Redesigning a nanobody against a Caenispirillum Nudix protein

The target is a Nudix hydrolase domain-containing protein from Caenispirillum, possibly a single domain of it: MTDTDIQTSTPSTGGHGQVPMRCTAVAAAVINGRQVLLLKRSKGAFRGHWTLVSGRIEGEEKAWQAAVREVREETGLKPITVYTSGNTDVFYNPVDEVMEVVPIFVVRVAGQEPVELDEAHEDHSWLPLPRAIDSVAFPGQRRALESIAHFFMEKSPADFYRIDDFRP

The starting nanobody, numbered sequentially along its chain: QVQLVESGGGLVQAGGSLRLSCAASGSIRFLKRSGWYRQAPGKQRELVAAISIDGETNYADSVKGRFTISRDNAKNTVYLQMNSLKPGDTAVYYCNLKAEVTYLKYPYWGQGTQVTVSS

In silico complex, binder last:
């Protein structure tokens, strides 16, 4: 008995009643010791609001590479270790009719290097996690910081969170 | 899905006027900043005028007093009134609208409309 694999065209899904997921941006919790960095937006609808480093994935880079690049661009800081945090922010975008999926990374930086902000941010603050959790403007970032406090600051992070391909 | 349709460009004599329109479609209540950019051959795209949702305007020095940006929220349309046109205003004019959704920013661009000012 010969297996015959007759491939017909797949059914059209139509798309109505569906909201696709889109992962084109990342965020990063930048940590030094037991403090996390928040940035204060200088422009736009969230001017004056405190946020994590975030930005778009560009070109052919991987998501963790985008997080590293955004940390350097937005803060001037030098990443030493990158972790996946086990946290992803998900929210509805009614403009493009998608669910935005934003992986959140933990990026450890060296010492007390000066922060050099880009034009998008007017201020920065190094905060202990409880203060950062209360200060950050966005619910998904807040939830991520609560988890990060437990798994990355109260404990040593498990090795499986570390991005081994990163070279400082 | 925001789509932008620009109109109102064309050929005009120096000293004349044109009014550009940029009609936005889709779900646009999150469009917080609108603007017009222009690009002449061999030059970089430059900001001409911008307007925020609360009506604050910003103009390039080369167009102040001659160009006026406005928006009609009921029609989801942004306008650029261009008076006292000069040959140096010749360029492709692009509409740009910016949305912010949570902490993410999204620019949308039109395809451009040609403005040619003859001497």
């Amino acid at each position: 008995m010969t297996d015959t694999d007759i491939q017909t065209s797949t059914p059209s899904t139509g798309g109505h009643g569906q909201v696709p997921m889109r992962c084109t941006a990342v965020a990063a919790a930048v940590i030094n010791g037991r403090q996390v960095l928040l940035l204060k937006r200088s422009k736009g609808a969230f001017r004056g609001h405190w946020t994590l480093v975030s930005g778009r994935i560009e070109g052919e880079e991987k998501a963790w590479q985008a997080a590293v690049r955004e940390v350097r661009e937005e803060t001037g800081l030098k990443p030493i270790t990158v972790y996946t945090s086990g946290n992803t922010d998900v929210f509805y975008n009614p403009v493009d009719e998608v669910m935005e999926v934003v992986p959140i990374f933990v990026v450890r930086v060296a010492g007390q290097e000066p922060v050099e902000l880009d034009e998008a941010h007017e201020d920065h603050s190094w905060l202990p996690l409880p203060r950062a959790i209360d200060s950050v403007a966005f619910p998904g970032q807040r939830r991520a910081l609560e988890s990060i406090a437990h798994f990355f600051m109260e404990k040593s992070p498990a090795d499986f969170y570390r991005i081994d391909d990163f070279r400082p | 899905q925001v789509q932008l349709v620009e109109s109102g460009g064309g050929l005009v004599q120096a000293g004349g006027s044109l009014r550009l329109s940029c009609a936005a479609s889709g779900s646009i209540r999150f469009l917080k900043r609108s603007g017009w950019y222009r690009q002449a051959p061999g030059k970089q795209r430059e900001l001409v005028a911008a307007i925020s949702i609360d009506g604050e305007t910003n103009y390039a020095d080369s167009v102040k007093g001659r160009f006026t940006i406005s928006r009609d929220n009921a029609k989801n349309t942004v306008y650029l009134q261009m008076n006292s046109l000069k040959p140096g205003d010749t360029a492709v004019y692009y509409c740009n609208l910016k949305a912010e959704v949570t902490y993410l920013k999204y620019p949308y661009w039109g395809q451009g409309t040609q403005v040619t000012v003859s001497s």

All structures here are computed rather than measured, so read every effect on binding as a prediction.

Step 1. First up is p.Phe30Gly/p.Tyr108Phe. Predicted verdict: a large loss. In the starting design, the binder's Phe30 in CDR1 rests against the target's Pro94 and Val95, while Tyr108 in CDR3 touches Val95 and hydrogen-bonds to Asp96 on the same target loop. The variant has no reliable modeled pose. Removing a ring at one position and a hydroxyl at the other may loosen the hold on this loop, though their effects cannot be separated. The starting sequence remains the working design.

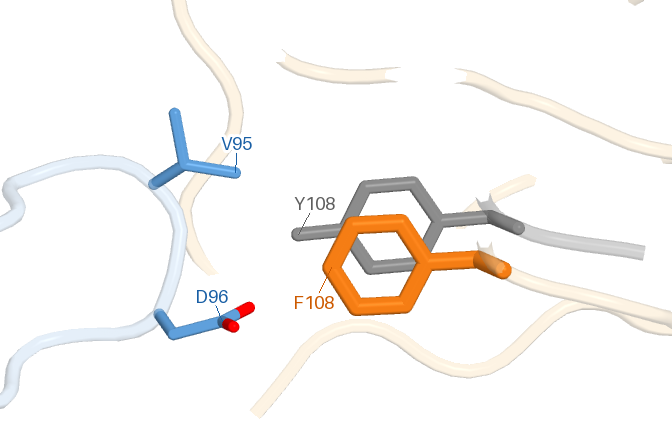
Close-up of p.Tyr108Phe near the target's Val95 and Asp96, with the old side chain gray, the new one orange and target residues blue. The close-ups each come from a single predicted structure, whose polar contacts are dashed; the text counts only contacts that most of the models share.

Step 2. Against the target, the p.Lys32Ile form is predicted to perform better than the working design. Lys32 in CDR1 touches the target's Ala45, and isoleucine reaches both Ala45 and Gly44, although the binder's Glu100 gives up its packing against them. This small, uncharged patch plausibly suits a compact hydrophobic side chain better than a flexible, charged one. Ile32 is carried forward.

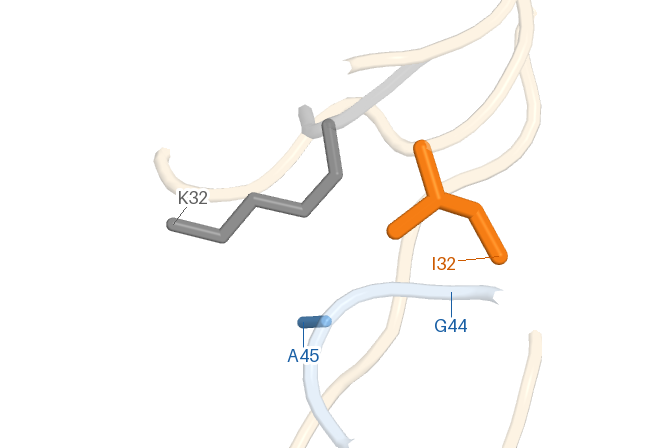
Close-up of p.Lys32Ile with the target's Gly44 and Ala45.

Step 3. With p.Leu104Tyr in place, predicted binding falls sharply. Leu104 in CDR3 nestles against the target's strand residues Ala25, Phe91 and Glu100. With tyrosine, the binder cannot be placed with confidence. A likely reading is that the space fits leucine but not a longer, rigid ring with a polar tip. Leu104 stays.

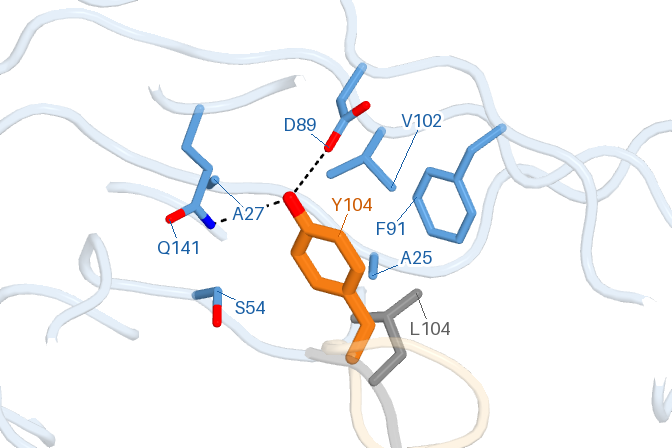
Close-up of p.Leu104Tyr among target residues including Ala25, Phe91 and Val102.

Step 4. The p.Glu100Met/p.Tyr106Trp variant's engagement with the target is predicted to fade greatly. The binder's Glu100 in CDR3 forms a salt bridge with the target's Arg41, hydrogen-bonds to the Ala45 backbone and touches Phe46. The binder's Tyr106 lies against the target's Arg56 and Glu100, hydrogen-bonding to the latter. No dependable pose emerges for the variant. Methionine removes the charge and tryptophan replaces the phenol with a bulkier ring, so either could be responsible. Neither is kept.

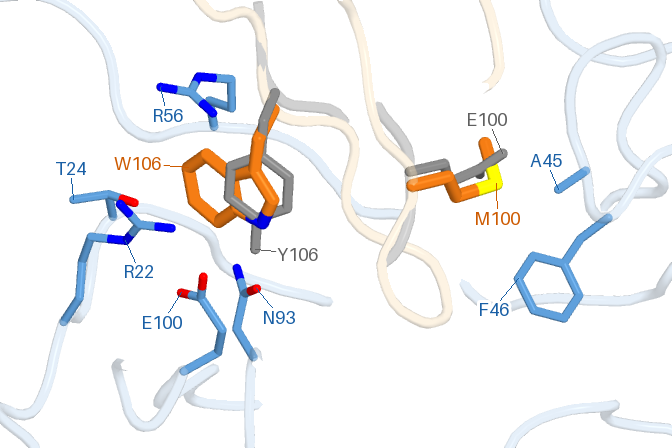
Close-up of p.Glu100Met/p.Tyr106Trp with target residues including Ala45, Phe46, Arg56 and Glu100.

Step 5. Trying p.Ser27Val/p.Thr102Asn, binding to the target rises, per the model. Ser27 in CDR1 only grazes the target's Val95, whereas valine settles against both Pro94 and Val95. In CDR3, the change from threonine to asparagine keeps contact with the target's Phe91 but drops Phe138, and the binder's Leu104 loses touch with the target's Glu100. Better nonpolar packing at position 27 is a plausible explanation, but neither substitution is tested alone. Both join the working design.

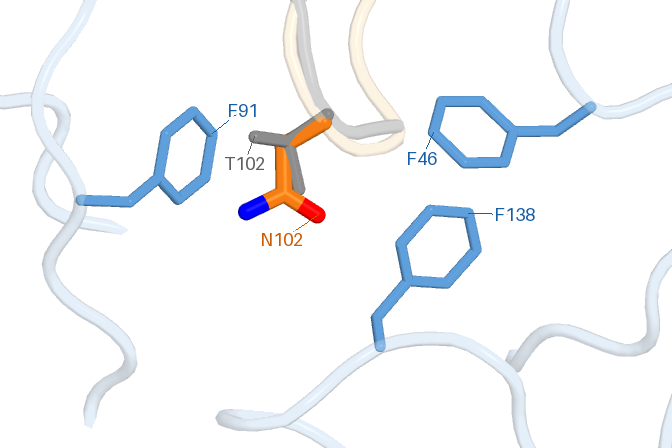
Close-up of p.Thr102Asn with the target's Phe46, Phe91 and Phe138.

Step 6. Here p.Val101Thr/p.Tyr106Leu lowers predicted binding by a wide margin. Val101 in CDR3 touches the target's Phe91, Asn93 and Val95, of which the more polar threonine retains only Asn93. Leu106 cannot make tyrosine's hydrogen bond to the target's Glu100 and merely brushes its surroundings. CDR1 also loses some of its hold on the target's Pro94 and Val95. Both substitutions thin the interface, and new contacts from the binder's Phe30 and Leu104 apparently cannot compensate. The pair is dropped.

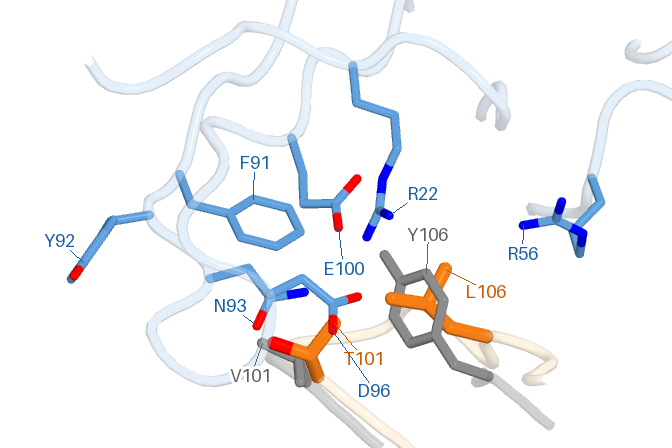
Close-up of p.Val101Thr/p.Tyr106Leu with target residues including Arg56, Phe91, Asn93 and Glu100.

Step 7. Next comes p.Asn102Gln/p.Lys105Tyr. Predicted verdict: a gain. Glutamine, one carbon longer than asparagine, keeps the target's Phe91 and recovers Phe138. Lys105 in CDR3 makes a backbone hydrogen bond to the target's Arg56, but holds a positive charge near the target's Arg41. Tyrosine gives up that bond and instead hydrogen-bonds to Arg41 and the backbone of Lys43. Relieving the repulsion and extending the packing may both help, despite a few lost contacts elsewhere. Both substitutions are carried forward.

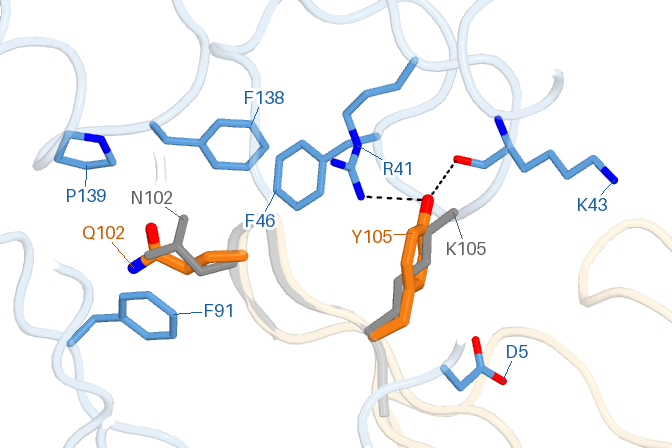
Close-up of p.Asn102Gln/p.Lys105Tyr with target residues including Arg41, Lys43, Phe91 and Phe138.

Step 8. Against the target, the p.Val27Pro/p.Tyr103Gln form is predicted to perform far worse than the working design. Pro27 touches the target's Val95 just as valine does. Tyr103 in CDR3 sits among the target's Ser54, Asp89, Phe91, Val102, Phe138 and Gln141, hydrogen-bonding to Asp89 and, through its backbone, to Arg41. Glutamine preserves those bonds but no longer reaches Ser54, Val102 or Gln141. That suggests the ring's filling of this pocket matters, although proline could also be straining CDR1. Neither is adopted.

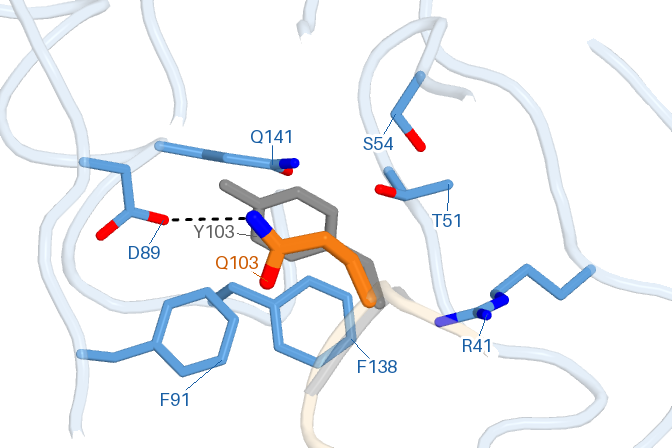
Close-up of p.Tyr103Gln with target residues including Arg41, Ser54, Asp89, Phe91 and Phe138.

Step 9. With p.Phe30Leu in place, predicted binding falls. Leucine meets the same target residues as phenylalanine, Pro94 and Val95, and the binder's Val2 picks up a contact with Val95. The contacts therefore do not explain the loss. Perhaps a flat aromatic face covers the proline better than a branched side chain can. Phe30 stays.

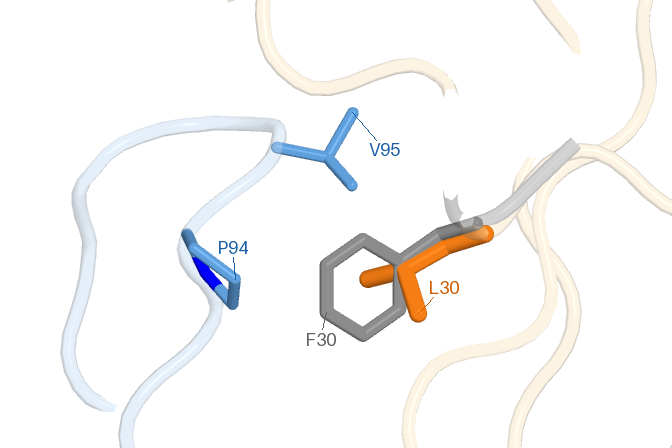
Close-up of p.Phe30Leu with the target's Pro94 and Val95.

Step 10. The p.Val101Ile/p.Gln102Asn variant's engagement with the target likely fades, according to the model. Ile101 keeps valine's contacts with the target's Phe91 and Asn93 and adds Val95. The shorter Asn102 still touches the target's Phe91 but falls short of Phe138. That lost reach is the visible cost, though this pair alone cannot establish the cause. The working design is unchanged.

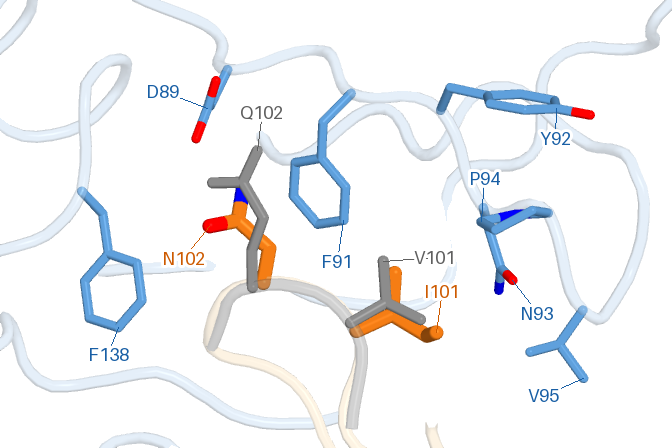
Close-up of p.Val101Ile/p.Gln102Asn with target residues including Phe91, Asn93, Val95 and Phe138.

Step 11. On trying p.Pro107Asp, binding to the target holds steady, per the model. Neither proline nor aspartate at this CDR3 position makes a lasting contact with the target. Other contacts shuffle: the binder's Tyr106 gains a hydrogen bond to the target's Asn93, for instance, while Ile32 leaves the target's Gly44. These shifts seem to cancel, and Pro107 is retained.

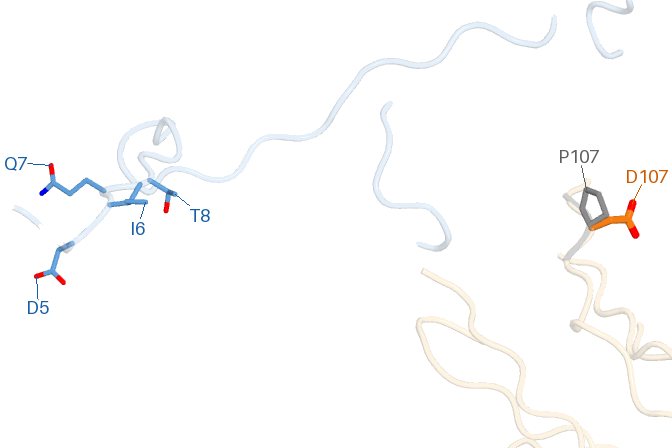
Close-up of p.Pro107Asp with the target's Asp5, Ile6, Gln7 and Thr8.

Step 12. Here p.Ile53Leu keeps predicted binding about level. Ile53 in CDR2 only skims the target's Ala45, and leucine makes firmer contact with it. A little more packing against such a small side chain probably buries too little surface to matter. The working design keeps Ile53.

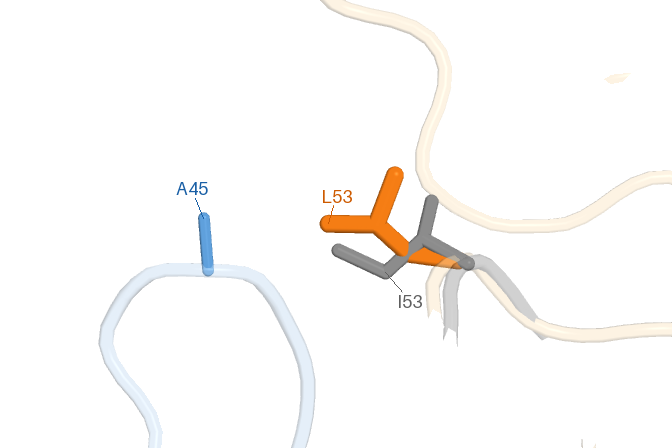
Close-up of p.Ile53Leu with the target's Ala45.

Step 13. Now consider p.Tyr103Trp. Predicted verdict: a large loss. Tryptophan still touches the target's Ser54, Val102 and Phe138, but loses the hydrogen bonds to Asp89 and Arg41 and the packing against Phe91 and Gln141. The salt bridge from the binder's Asp54 to the target's Arg47 also disappears. A larger ring without a hydroxyl seems unable to seat itself as tyrosine does. With no other substitution involved, the loss traces to position 103, and Tyr103 stays.

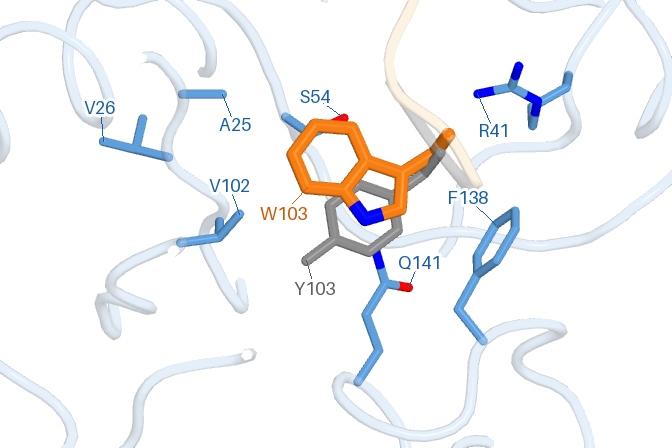
Close-up of p.Tyr103Trp with target residues including Arg41, Ser54, Val102 and Phe138.

Step 14. Against the target, the p.Ile53Phe form is predicted to perform on a par with the working design. Where isoleucine just skims the target's Ala45, the ring lies against both Gly44 and Ala45. As with leucine, extra contact brings no clear benefit, which suggests that this CDR2 position is peripheral. It is not carried forward.

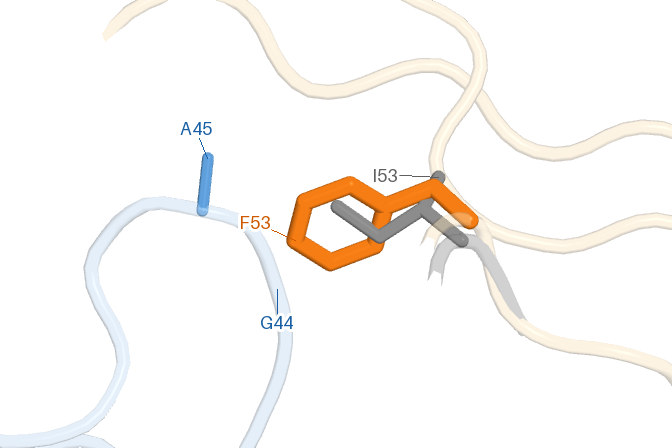
Close-up of p.Ile53Phe with the target's Gly44 and Ala45.

Step 15. With p.Tyr103Trp/p.Tyr108His in place, predicted binding falls. Trp103 again lacks tyrosine's hydrogen bonds to the target's Asp89 and Arg41, though it now touches Ala25. His108 keeps the hydrogen bond to the target's Asp96 but loses the packing against Val95 and Asp96. The drop is milder than with tryptophan alone, and the contacts give no clear reason why. Both tyrosines remain in the working design.

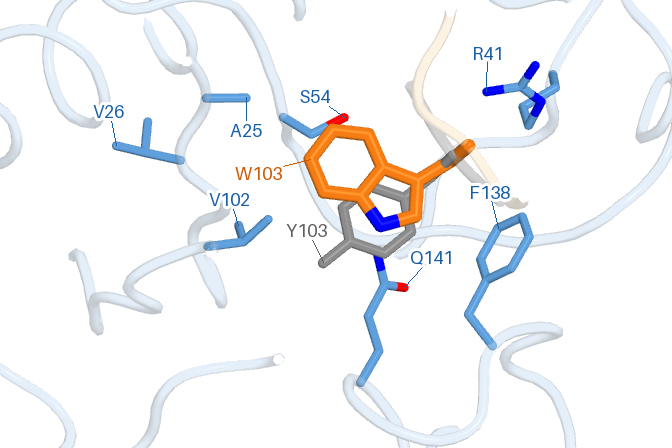
Close-up of p.Tyr103Trp with target residues including Ala25, Ser54, Val102 and Phe138.

Step 16. The p.Val101Ile variant's engagement with the target is expected to remain steady. Isoleucine adds the target's Val95 to valine's contacts with Phe91 and Asn93, so the site seems to tolerate an extra carbon without rewarding it. This also points to p.Gln102Asn as the likely source of the loss in step 10. Val101 is retained.

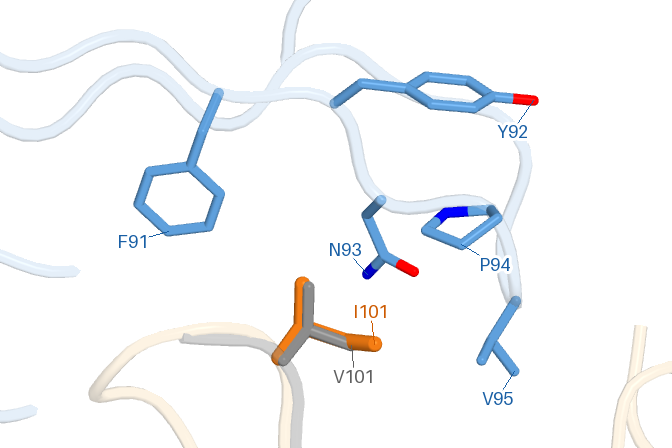
Close-up of p.Val101Ile with target residues including Phe91, Asn93 and Val95.

Step 17. When p.Tyr106Val is tried, binding to the target drops, per the model. Tyrosine rests against the target's Glu100 and hydrogen-bonds to it, whereas valine only grazes that residue and nearby Arg22, Arg56, Asn93 and Asp96. The binder's Val27 and Phe30 also slip off the target's Pro94–Val95 patch. Like leucine in step 6, a shorter hydrophobic side chain appears poorly matched to these polar surroundings. Tyr106 stays.

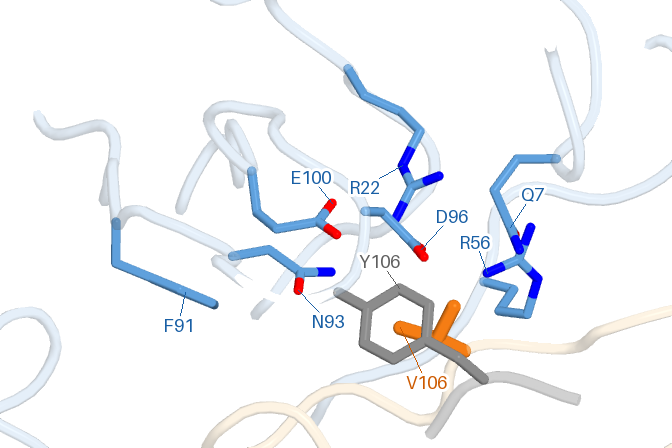
Close-up of p.Tyr106Val with target residues including Arg22, Arg56, Asn93, Asp96 and Glu100.

Step 18. Here p.Ile53Tyr/p.Tyr103Arg lowers predicted binding steeply. The variant yields no trustworthy pose, leaving nothing to compare with Ile53's light touch on the target's Ala45 or Tyr103's extensive pocket contacts. Arginine might in principle pair with the target's Asp89, but it lacks the ring and brings positive charge toward Arg41. Since position 53 tolerates leucine and phenylalanine, Arg103 is the stronger suspect, although it is not isolated. Neither substitution is kept.

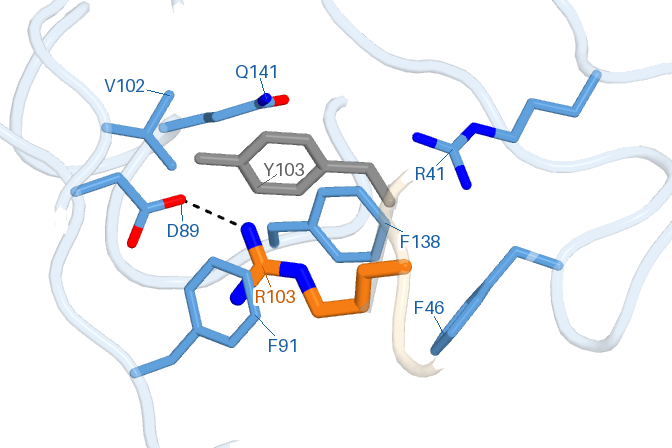
Close-up of p.Tyr103Arg with target residues including Arg41, Asp89, Phe91 and Phe138.

The best design overall is the one from step 7, which carries p.Ser27Val/p.Lys32Ile/p.Thr102Gln/p.Lys105Tyr relative to the start. It is predicted to bind far better than the starting nanobody, with a confidently modeled interface.

Its sequence is: QVQLVESGGGLVQAGGSLRLSCAASGVIRFLIRSGWYRQAPGKQRELVAAISIDGETNYADSVKGRFTISRDNAKNTVYLQMNSLKPGDTAVYYCNLKAEVQYLYYPYWGQGTQVTVSS

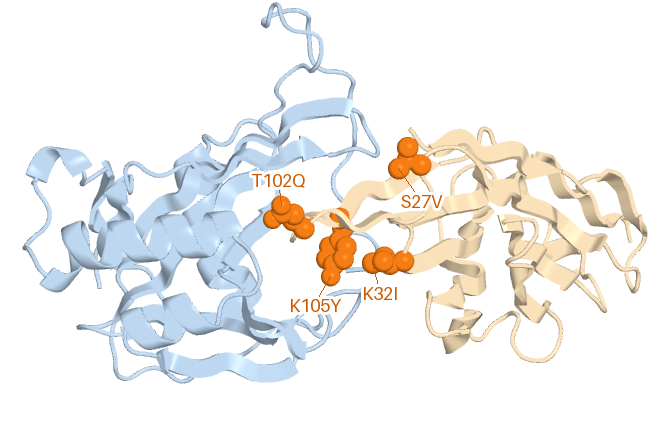
The whole final complex, with the target pale blue, the binder pale orange and the side chains that differ from the start as orange spheres.

So what does this target want? The predictions favor an interface carried by CDR3 and centered on Tyr103, whose ring fills the pocket by the target's Phe91 and Phe138 while it hydrogen-bonds to Asp89. Around it, they favor valine or isoleucine at binder position 101, glutamine over asparagine at 102, and leucine at 104. Tyr106 and Tyr108 supply hydrogen bonds to the target's Glu100 and Asp96. Near the target's Arg41, the favored design has an acid at binder position 100 and a neutral hydrogen-bonding tyrosine at 105, though neither is tested in isolation.

In CDR1, the predictions favor nonpolar side chains: Val27 and an aromatic Phe30 at the target's Pro94–Val95 patch, and Ile32 by its Gly44. Binder positions 53 and 107 appear to offer little to gain. The changes the models argue against are replacing Tyr103, enlarging Leu104 to tyrosine, trading Phe30 or Tyr106 for aliphatic residues and, more tentatively, placing positive charge beside the target's Arg41.